# Design review: a minibinder for a Fis family transcriptional regulator

The target is a Fis family transcriptional regulator from Lachnospiraceae, possibly a single domain of it.

Target sequence: MKGNIKVVVSTKKLRYELNLRRNITIIQGDSATGKTTLIQIINDYLSGRTGPGTDVICKKKCAVLSGDLESVLIRLERLSDTIVFADEQEHFLYSKRFAAAVLKSDCYFVFITRDDLHTLPYSVNEIYCLKNSGYYQNTRQVYNSLHQIYPESSTKKHFKKF

Starting binder sequence: SREEEERLIAEARAFLRRRGLEFEDLEEAREAARAIAVAKRLYPNDPEAQELAAWIYQRNRDYFEDPEDFRRFLREFL

Here is the predicted structure of the unmutated complex.
Amino acid sequence: MKGNIKVVVSTKKLRYELNLRRNITIIQGDSATGKTTLIQIINDYLSGRTGPGTDVICKKKCAVLSGDLESVLIRLERLSDTIVFADEQEHFLYSKRFAAAVLKSDCYFVFITRDDLHTLPYSVNEIYCLKNSGYYQNTRQVYNSLHQIYPESSTKKHFKKF
Amino acid sequence: SREEEERLIAEARAFLRRRGLEFEDLEEAREAARAIAVAKRLYPNDPEAQELAAWIYQRNRDYFEDPEDFRRFLREFL
Repeated sequence: MKGNIKVVVSTKKLRYELNLRRNITIIQGDSATGKTTLIQIINDYLSGRTGPGTDVICKKKCAVLSGDLESVLIRLERLSDTIVFADEQEHFLYSKRFAAAVLKSDCYFVFITRDDLHTLPYSVNEIYCLKNSGYYQNTRQVYNSLHQIYPESSTKKHFKKF
Repeated sequence: SREEEERLIAEARAFLRRRGLEFEDLEEAREAARAIAVAKRLYPNDPEAQELAAWIYQRNRDYFEDPEDFRRFLREFL
């Protein structure tokens, strides 16, 4: 089962276009500020804390998971067909109980982390970094998109076992 | 065998359709059939475990290369 799901996060100065191919997507890389900014914009937008120049556009609902493990598990149980974001500041990312909930869910997960989430079965081909590539069209928005850290042409072995 | 693979594919398709999902192509269906075969060896009398195994495998098929790897994963998870 495969869906190309596009998530657009747009502000006056920034545009992120995320194309998600699988249920688990990992965003890594050298620059933490771009990744932290992305999740914070989404969280602020979903909480009603952004101005009229900020949008999050997706065919599916979006959510940001944060907090203690027990509350996160309860919330995830009630989510369906949703794009779920979380970053490395959240301790629940490393829990086997959270991993089990992820595997039973029909949601799509985007995790921002520097560490390997060894409890989860994700492909090395779904590990990305955010890269900017100038301005979006004829706007002044800096364009950001996902780039595979391990391109499929160079990683014919796309399994976790190393 | 071809007949057994076709039966397992039909079983996997039925599980996924109850969740509103469908295979993209024949190779995905064959992979799901292999996952169900593994699950039936481990949990021959537990259809719910077999269904969950098909779900996990289909959603994460790029992670598992080897039937033994998937079997080991299922034992730790289930």

All structures here were modeled, and every effect on binding is a prediction, not a measurement.

## Step 1

Changing the starting binder's leucine 21 to glutamate, tryptophan 55 to phenylalanine and proline 67 to alanine reduced predicted binding. Leu21, in a loop, had rested against target Met1. Trp55, in helix 3, had touched target Asp106 and hydrogen-bonded to the Leu103 backbone, which a phenylalanine ring cannot do. Pro67 had no stable contact. The variant could not be placed reliably, and the start remained the working design.

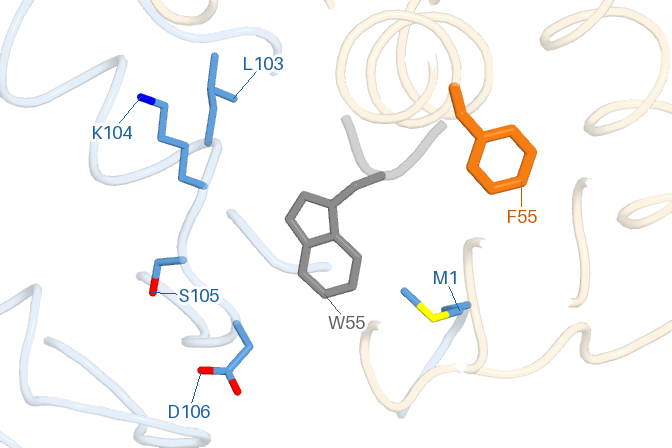
Tryptophan 55 (gray) to phenylalanine (orange), overlaid on the earlier pose, with target Met1 and Leu103 to Asp106 in blue. Each close-up shows one of several predicted models, with close polar atoms joined by dashes; the description keeps to bonds found in a majority of the models.

## Step 2

Predicted binding fell with aspartate 66 to serine. This loop residue had no lasting hold on the target and the variant's placement was uncertain, so the contacts offered no explanation.

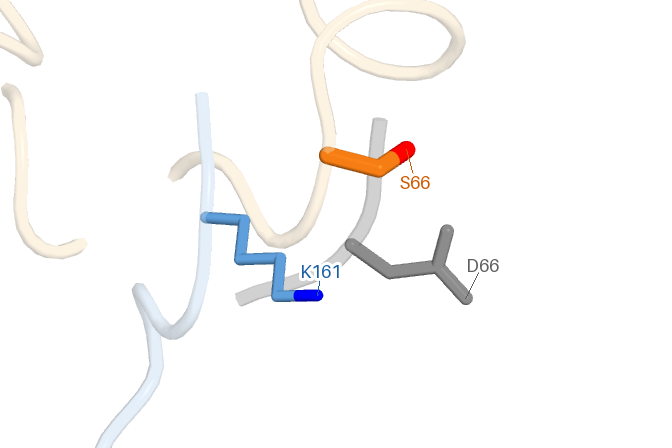
Aspartate 66 to serine, with target Lys161.

## Step 3

Tryptophan 55 to tyrosine, arginine 59 to histidine and aspartate 69 to arginine together reduced predicted binding. Arg59, in helix 3, had lain against target Asn23 and Asp106 and hydrogen-bonded to the Cys107 backbone. Histidine may have been too short for that, although Trp55's bond was also at risk. Asp69 had no stable contact, and no dependable pose emerged.

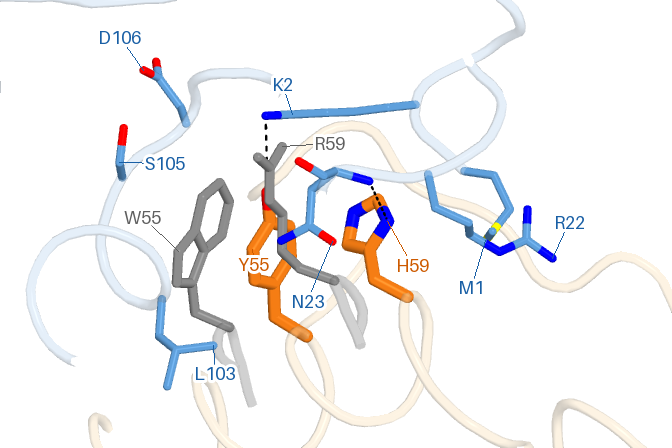
Arginine 59 to histidine and tryptophan 55 to tyrosine, with target Asn23, Leu103 and Asp106.

## Step 4

Changing asparagine 45 to aspartate, glutamine 58 to aspartate and tyrosine 63 to glutamate lowered predicted binding. Tyr63, in helix 3, had covered target Pro121, Tyr122 and Lys160, while Gln58 only grazed Met1 and Asn45 had no stable contact. Losing the ring was a plausible cause, though the variant's pose was unresolved.

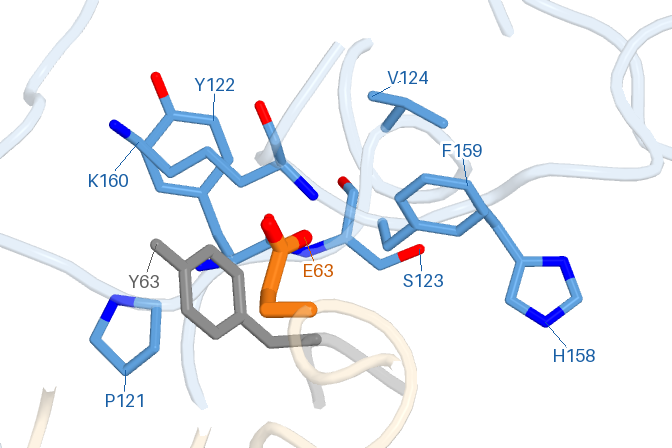
Tyrosine 63 to glutamate, overlaid on the earlier pose, with target Pro121, Tyr122 and Lys160.

## Step 5

Predicted binding was reduced by tryptophan 55 to leucine, arginine 59 to aspartate and glutamate 65 to glycine. No reliable complex was modeled. Aspartate would put a negative charge near target Asp106, and leucine could not keep Trp55's bond to the target's Leu103 backbone. Glu65 had no stable contact, but glycine might have loosened its loop.

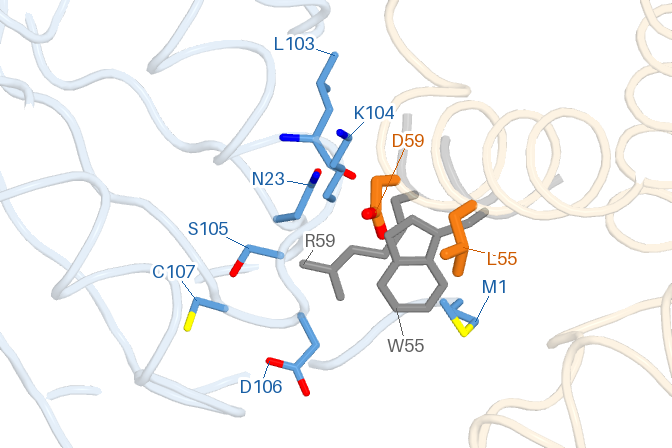
Arginine 59 to aspartate and tryptophan 55 to leucine, overlaid on the earlier pose, with target Asn23, Leu103, Asp106 and Cys107.

## Step 6

With glutamate 22 to lysine, glutamate 28 to aspartate and phenylalanine 73 to methionine, predicted binding dropped. Glu22 had brushed target Met1, and Glu28, in helix 2, had hydrogen-bonded to its backbone. Phe73, in helix 4, had bridged target Leu103 and Pro121. A shorter acid or the missing ring could have been responsible, but the pose was too uncertain to tell.

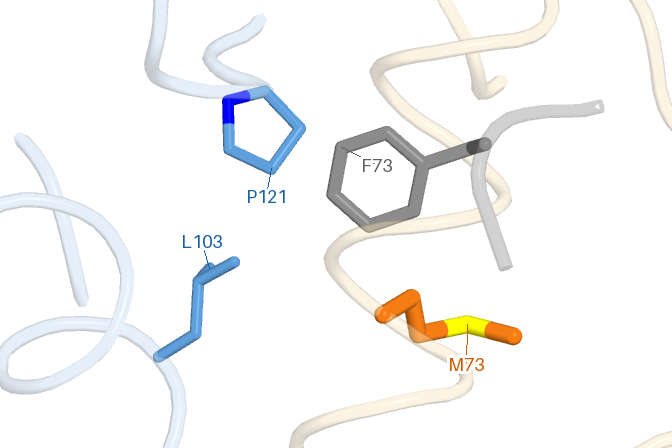
Phenylalanine 73 to methionine, overlaid on the earlier pose, with target Leu103 and Pro121.

## Step 7

Tryptophan 55 to phenylalanine, made alone, reduced predicted binding. The variant lacked a trustworthy pose. In this background, the larger ring or its hydrogen bond to the target's Leu103 backbone appeared to matter.

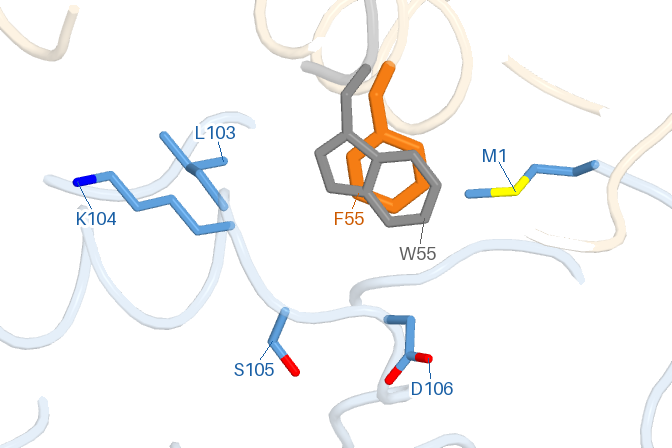
Tryptophan 55 to phenylalanine, with target Met1 and Leu103 to Asp106.

## Step 8

Changing leucine 16 to isoleucine, leucine 21 to threonine and aspartate 69 to tryptophan reduced predicted binding. Of the three, only Leu21 had held a steady contact, with target Met1. Threonine offers less nonpolar surface, but without a reliable pose the cause stayed open.

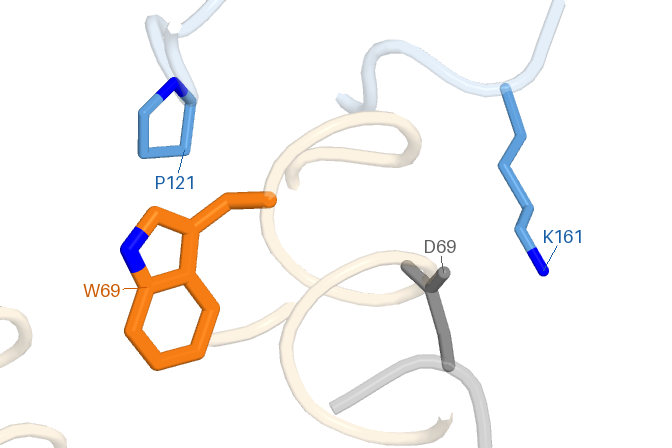
Aspartate 69 to tryptophan, overlaid on the earlier pose, with target Pro121 and Lys161.

## Step 9

Predicted binding declined after arginine 17 to alanine, glutamate 28 to aspartate and tyrosine 63 to leucine. Arg17, in helix 1, had no stable contact. Leucine, though nonpolar, may have fitted target Pro121 and Tyr122 less well than a flat ring, and Glu28's bond to target Met1 was again at risk. The variant's placement was unclear.

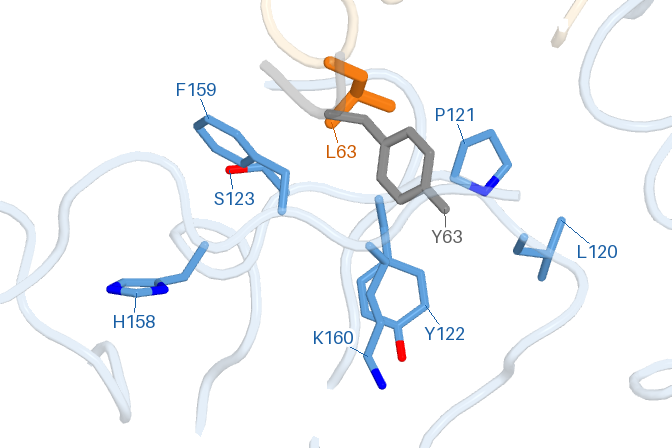
Tyrosine 63 to leucine, with target Pro121, Tyr122 and Lys160.

## Step 10

Leucine 52 to isoleucine, arginine 59 to asparagine and phenylalanine 64 to histidine weakened predicted binding. Leu52 had leaned on target Lys104, and Phe64 had skimmed Pro121. Shortening Arg59 was again a suspect, though it was not changed alone and no dependable pose resulted. The start was still the working design.

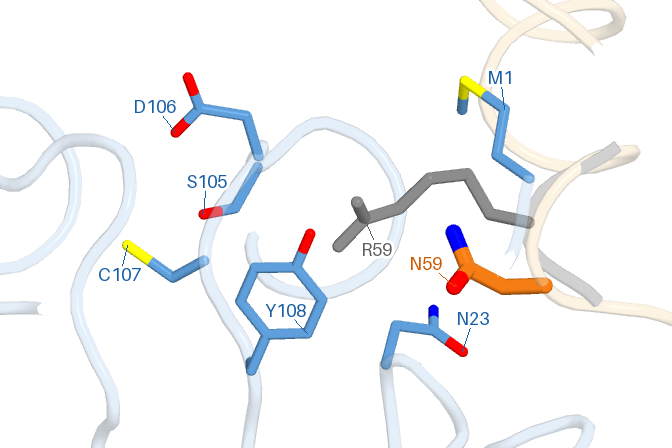
Arginine 59 to asparagine, overlaid on the earlier pose, with target Asn23, Asp106 and Cys107.

## Step 11

Asparagine 45 to aspartate, tryptophan 55 to phenylalanine and aspartate 66 to serine improved predicted binding, and the variant became the working design. Phe55 gave up the hydrogen bond to target Leu103 and lay along Lys104, Ser105 and Asp106. Loop positions 45 and 66 still made no stable contact. Elsewhere, binder Arg59 gained a bond to the target's Asp106 backbone, and binder Arg34 and Pro67 met target Phe162.

Phe55 and Ser66 had each reduced predicted binding alone, and Asp45 was never isolated. The gain therefore belonged to the combination, perhaps through a small shift in how the binder sat.

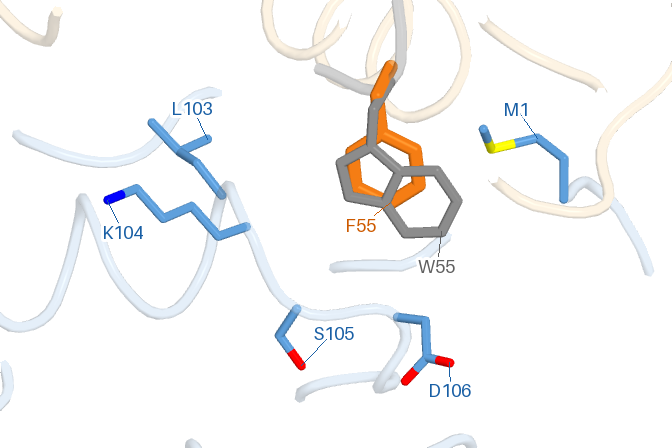
Tryptophan 55 to phenylalanine, with target Met1 and Leu103 to Asp106.

## Step 12

Changing alanine 35 to valine, phenylalanine 64 to tyrosine and proline 67 to valine greatly reduced predicted binding. Pro67 had pressed against target Phe162 and Ala35 had just reached it, while Phe64 had no stable contact. Branched valines might have crowded that target ring, although the variant's pose was unresolved.

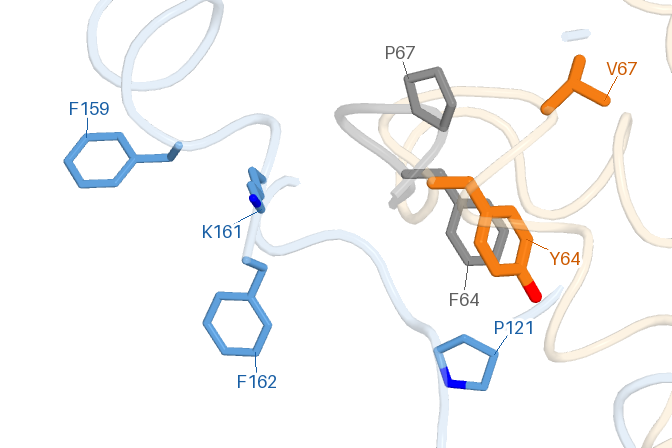
Phenylalanine 64 to tyrosine and proline 67 to valine, with target Pro121, Phe159, Lys161 and Phe162.

## Step 13

Predicted binding fell sharply with phenylalanine 64 to tryptophan, glutamate 65 to arginine and serine 66 to isoleucine. These loop residues had offered only Glu65's glancing contact with target Phe159, so lost contacts explained little. Added bulk, or positive charge near the target's lysine-rich tail, may have interfered. No reliable placement was found.

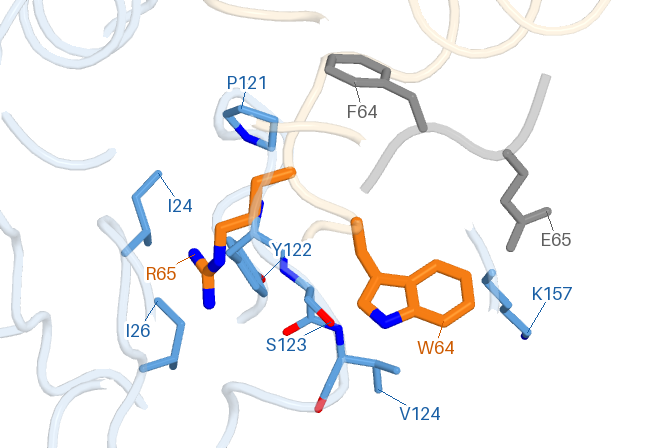
Glutamate 65 to arginine and phenylalanine 64 to tryptophan, overlaid on the earlier pose, with target Ile24, Pro121, Tyr122 and Lys157.

## Step 14

Phenylalanine 55 to serine, isoleucine 56 to alanine and tyrosine 63 to threonine caused a large reduction in predicted binding. Ile56 had contacted target Leu103, Phe55 the stretch from Lys104 to Asp106, and Tyr63 both Pro121 and Tyr122. Shrinking all three probably stripped too much nonpolar surface from helix 3, and the complex could not be modeled with confidence.

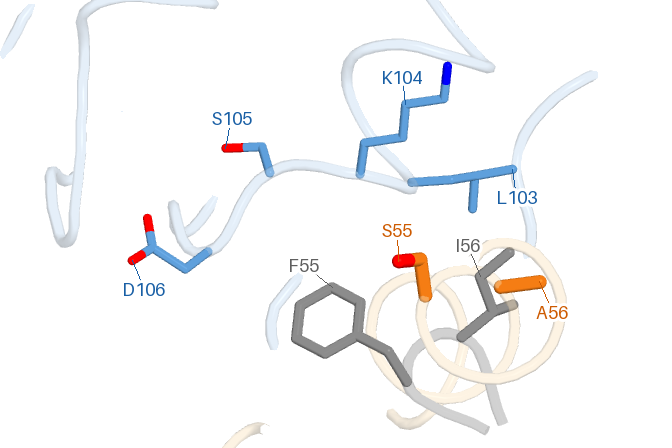
Phenylalanine 55 to serine and isoleucine 56 to alanine, overlaid on the earlier pose, with target Leu103 to Asp106.

## Step 15

With arginine 34 to glutamate, tyrosine 63 to methionine and phenylalanine 77 to tyrosine, predicted binding was much reduced and the pose became uncertain. Arg34 had rested on target Phe162, and Phe77 on Leu103 and Thr119. Every replacement of Tyr63 so far had removed its ring and accompanied a loss, though always alongside other changes.

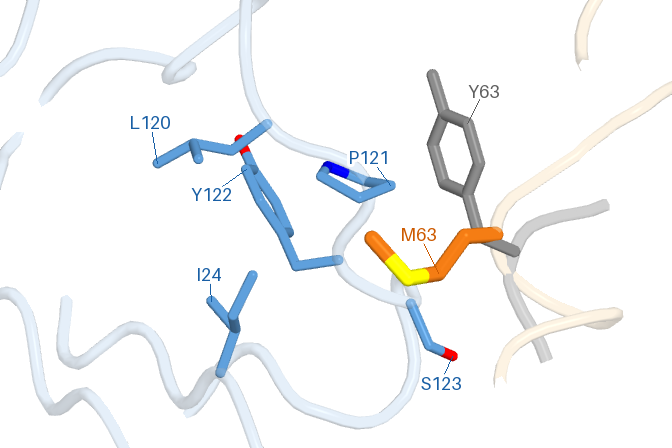
Tyrosine 63 to methionine, overlaid on the earlier pose, with target Ile24, Pro121 and Tyr122.

## Step 16

Leucine 52 to glutamine alone greatly reduced predicted binding. Leu52, in helix 3, had sat against target Lys104, presumably along its hydrocarbon stem, which a polar amide would suit less well. The variant gave no dependable pose to confirm this, and the working design remained that of step 11.

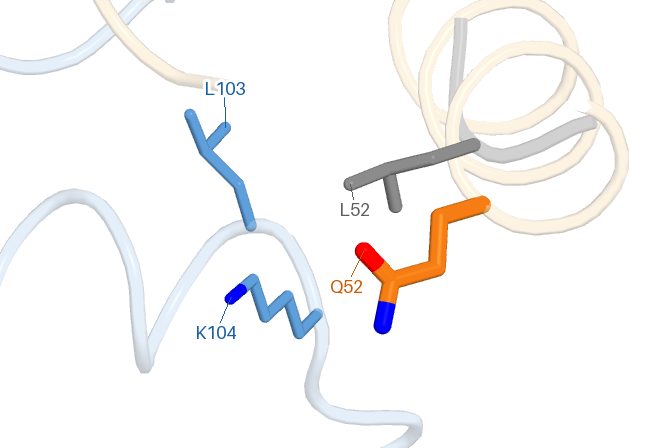
Leucine 52 to glutamine, with target Leu103 and Lys104.

## Step 17

Isoleucine 36 to leucine, alanine 54 to valine and phenylalanine 77 to arginine greatly improved predicted binding, and all three entered the working design. Arg77, in helix 4, lost the old contact with target Leu103 but stayed against Thr119 and added a hydrogen bond to its backbone. Arginine's long stem and polar tip suit that dual role. Positions 36 and 54 had no stable target contact before or after, yet could have adjusted the binder's own packing, so no single change could take the credit.

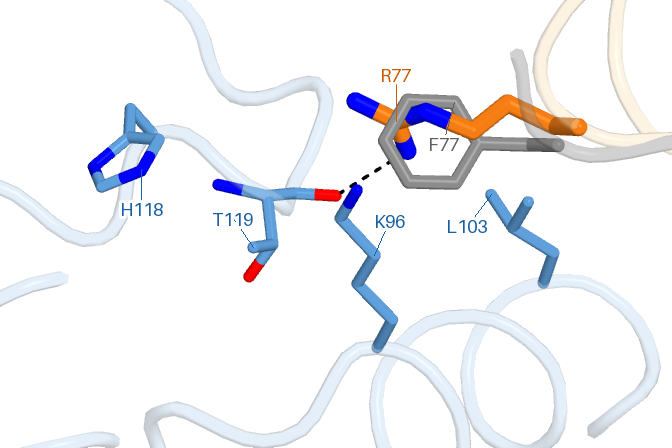
Phenylalanine 77 to arginine, with target Lys96, Leu103, His118 and Thr119.

## Step 18

Predicted binding improved with glutamine 58 to lysine, which was kept. Both residues made the same backbone-to-backbone hydrogen bond from helix 3 to target Met1, so the contacts did not explain the gain.

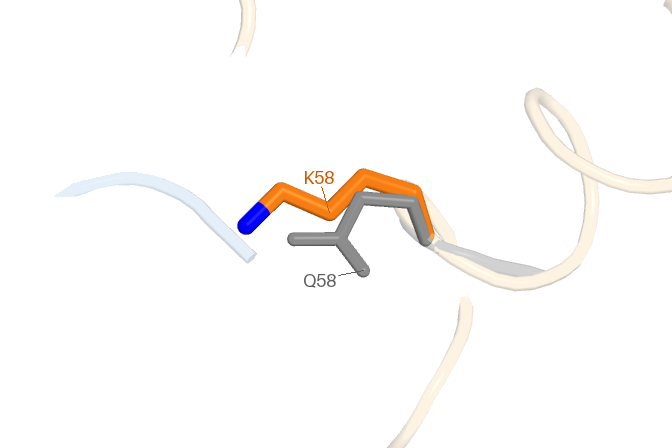
Glutamine 58 to lysine, with no target residue close enough to be drawn.

## The final design and what the target wants

The best design came from step 18 and carried Leu36, Asp45, Val54, Phe55, Lys58, Ser66 and Arg77. Its predicted binding was greatly improved over the start, and its interface was modeled with confidence.

Final binder sequence: SREEEERLIAEARAFLRRRGLEFEDLEEAREAARALAVAKRLYPDDPEAQELAVFIYKRNRDYFESPEDFRRFLRERL

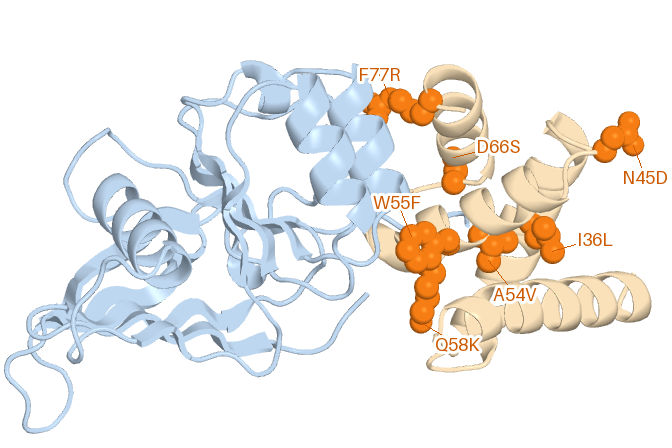
The final complex, with the target pale blue, the binder pale orange and side chains that differ from the start as orange spheres.

The predictions favored a nonpolar face on binder helices 3 and 4. Leu52 lay against target Lys104, Phe55 along Lys104 to Asp106, and Ile56 and Phe73 against Leu103. Phe73 also reached target Pro121, and the Tyr63 ring covered Pro121 and Tyr122. Phenylalanine at 55 was favored only in combination with Asp45 and Ser66.

Around that face, the models favored polar groups with the reach to find partners. Binder Arg59 bonded to the backbone of target Asp106 and Cys107, and Arg77 to that of Thr119. Binder Asn60 hydrogen-bonded to target Asn23, and Asp62 formed a salt bridge with Arg22, though neither binder residue was varied.

Target Phe162 was surrounded by binder Glu31, Arg34, Ala35, Tyr57, Phe64, Pro67 and Phe70. It ends the modeled chain, so this contact could differ in a longer protein.

The predictions argued against glutamine at 52, shorter side chains at 59, loss of the ring at 63 or 73, and added bulk at 35 or in the loop from 64 to 66. Of these, only the change at 52 was tested alone.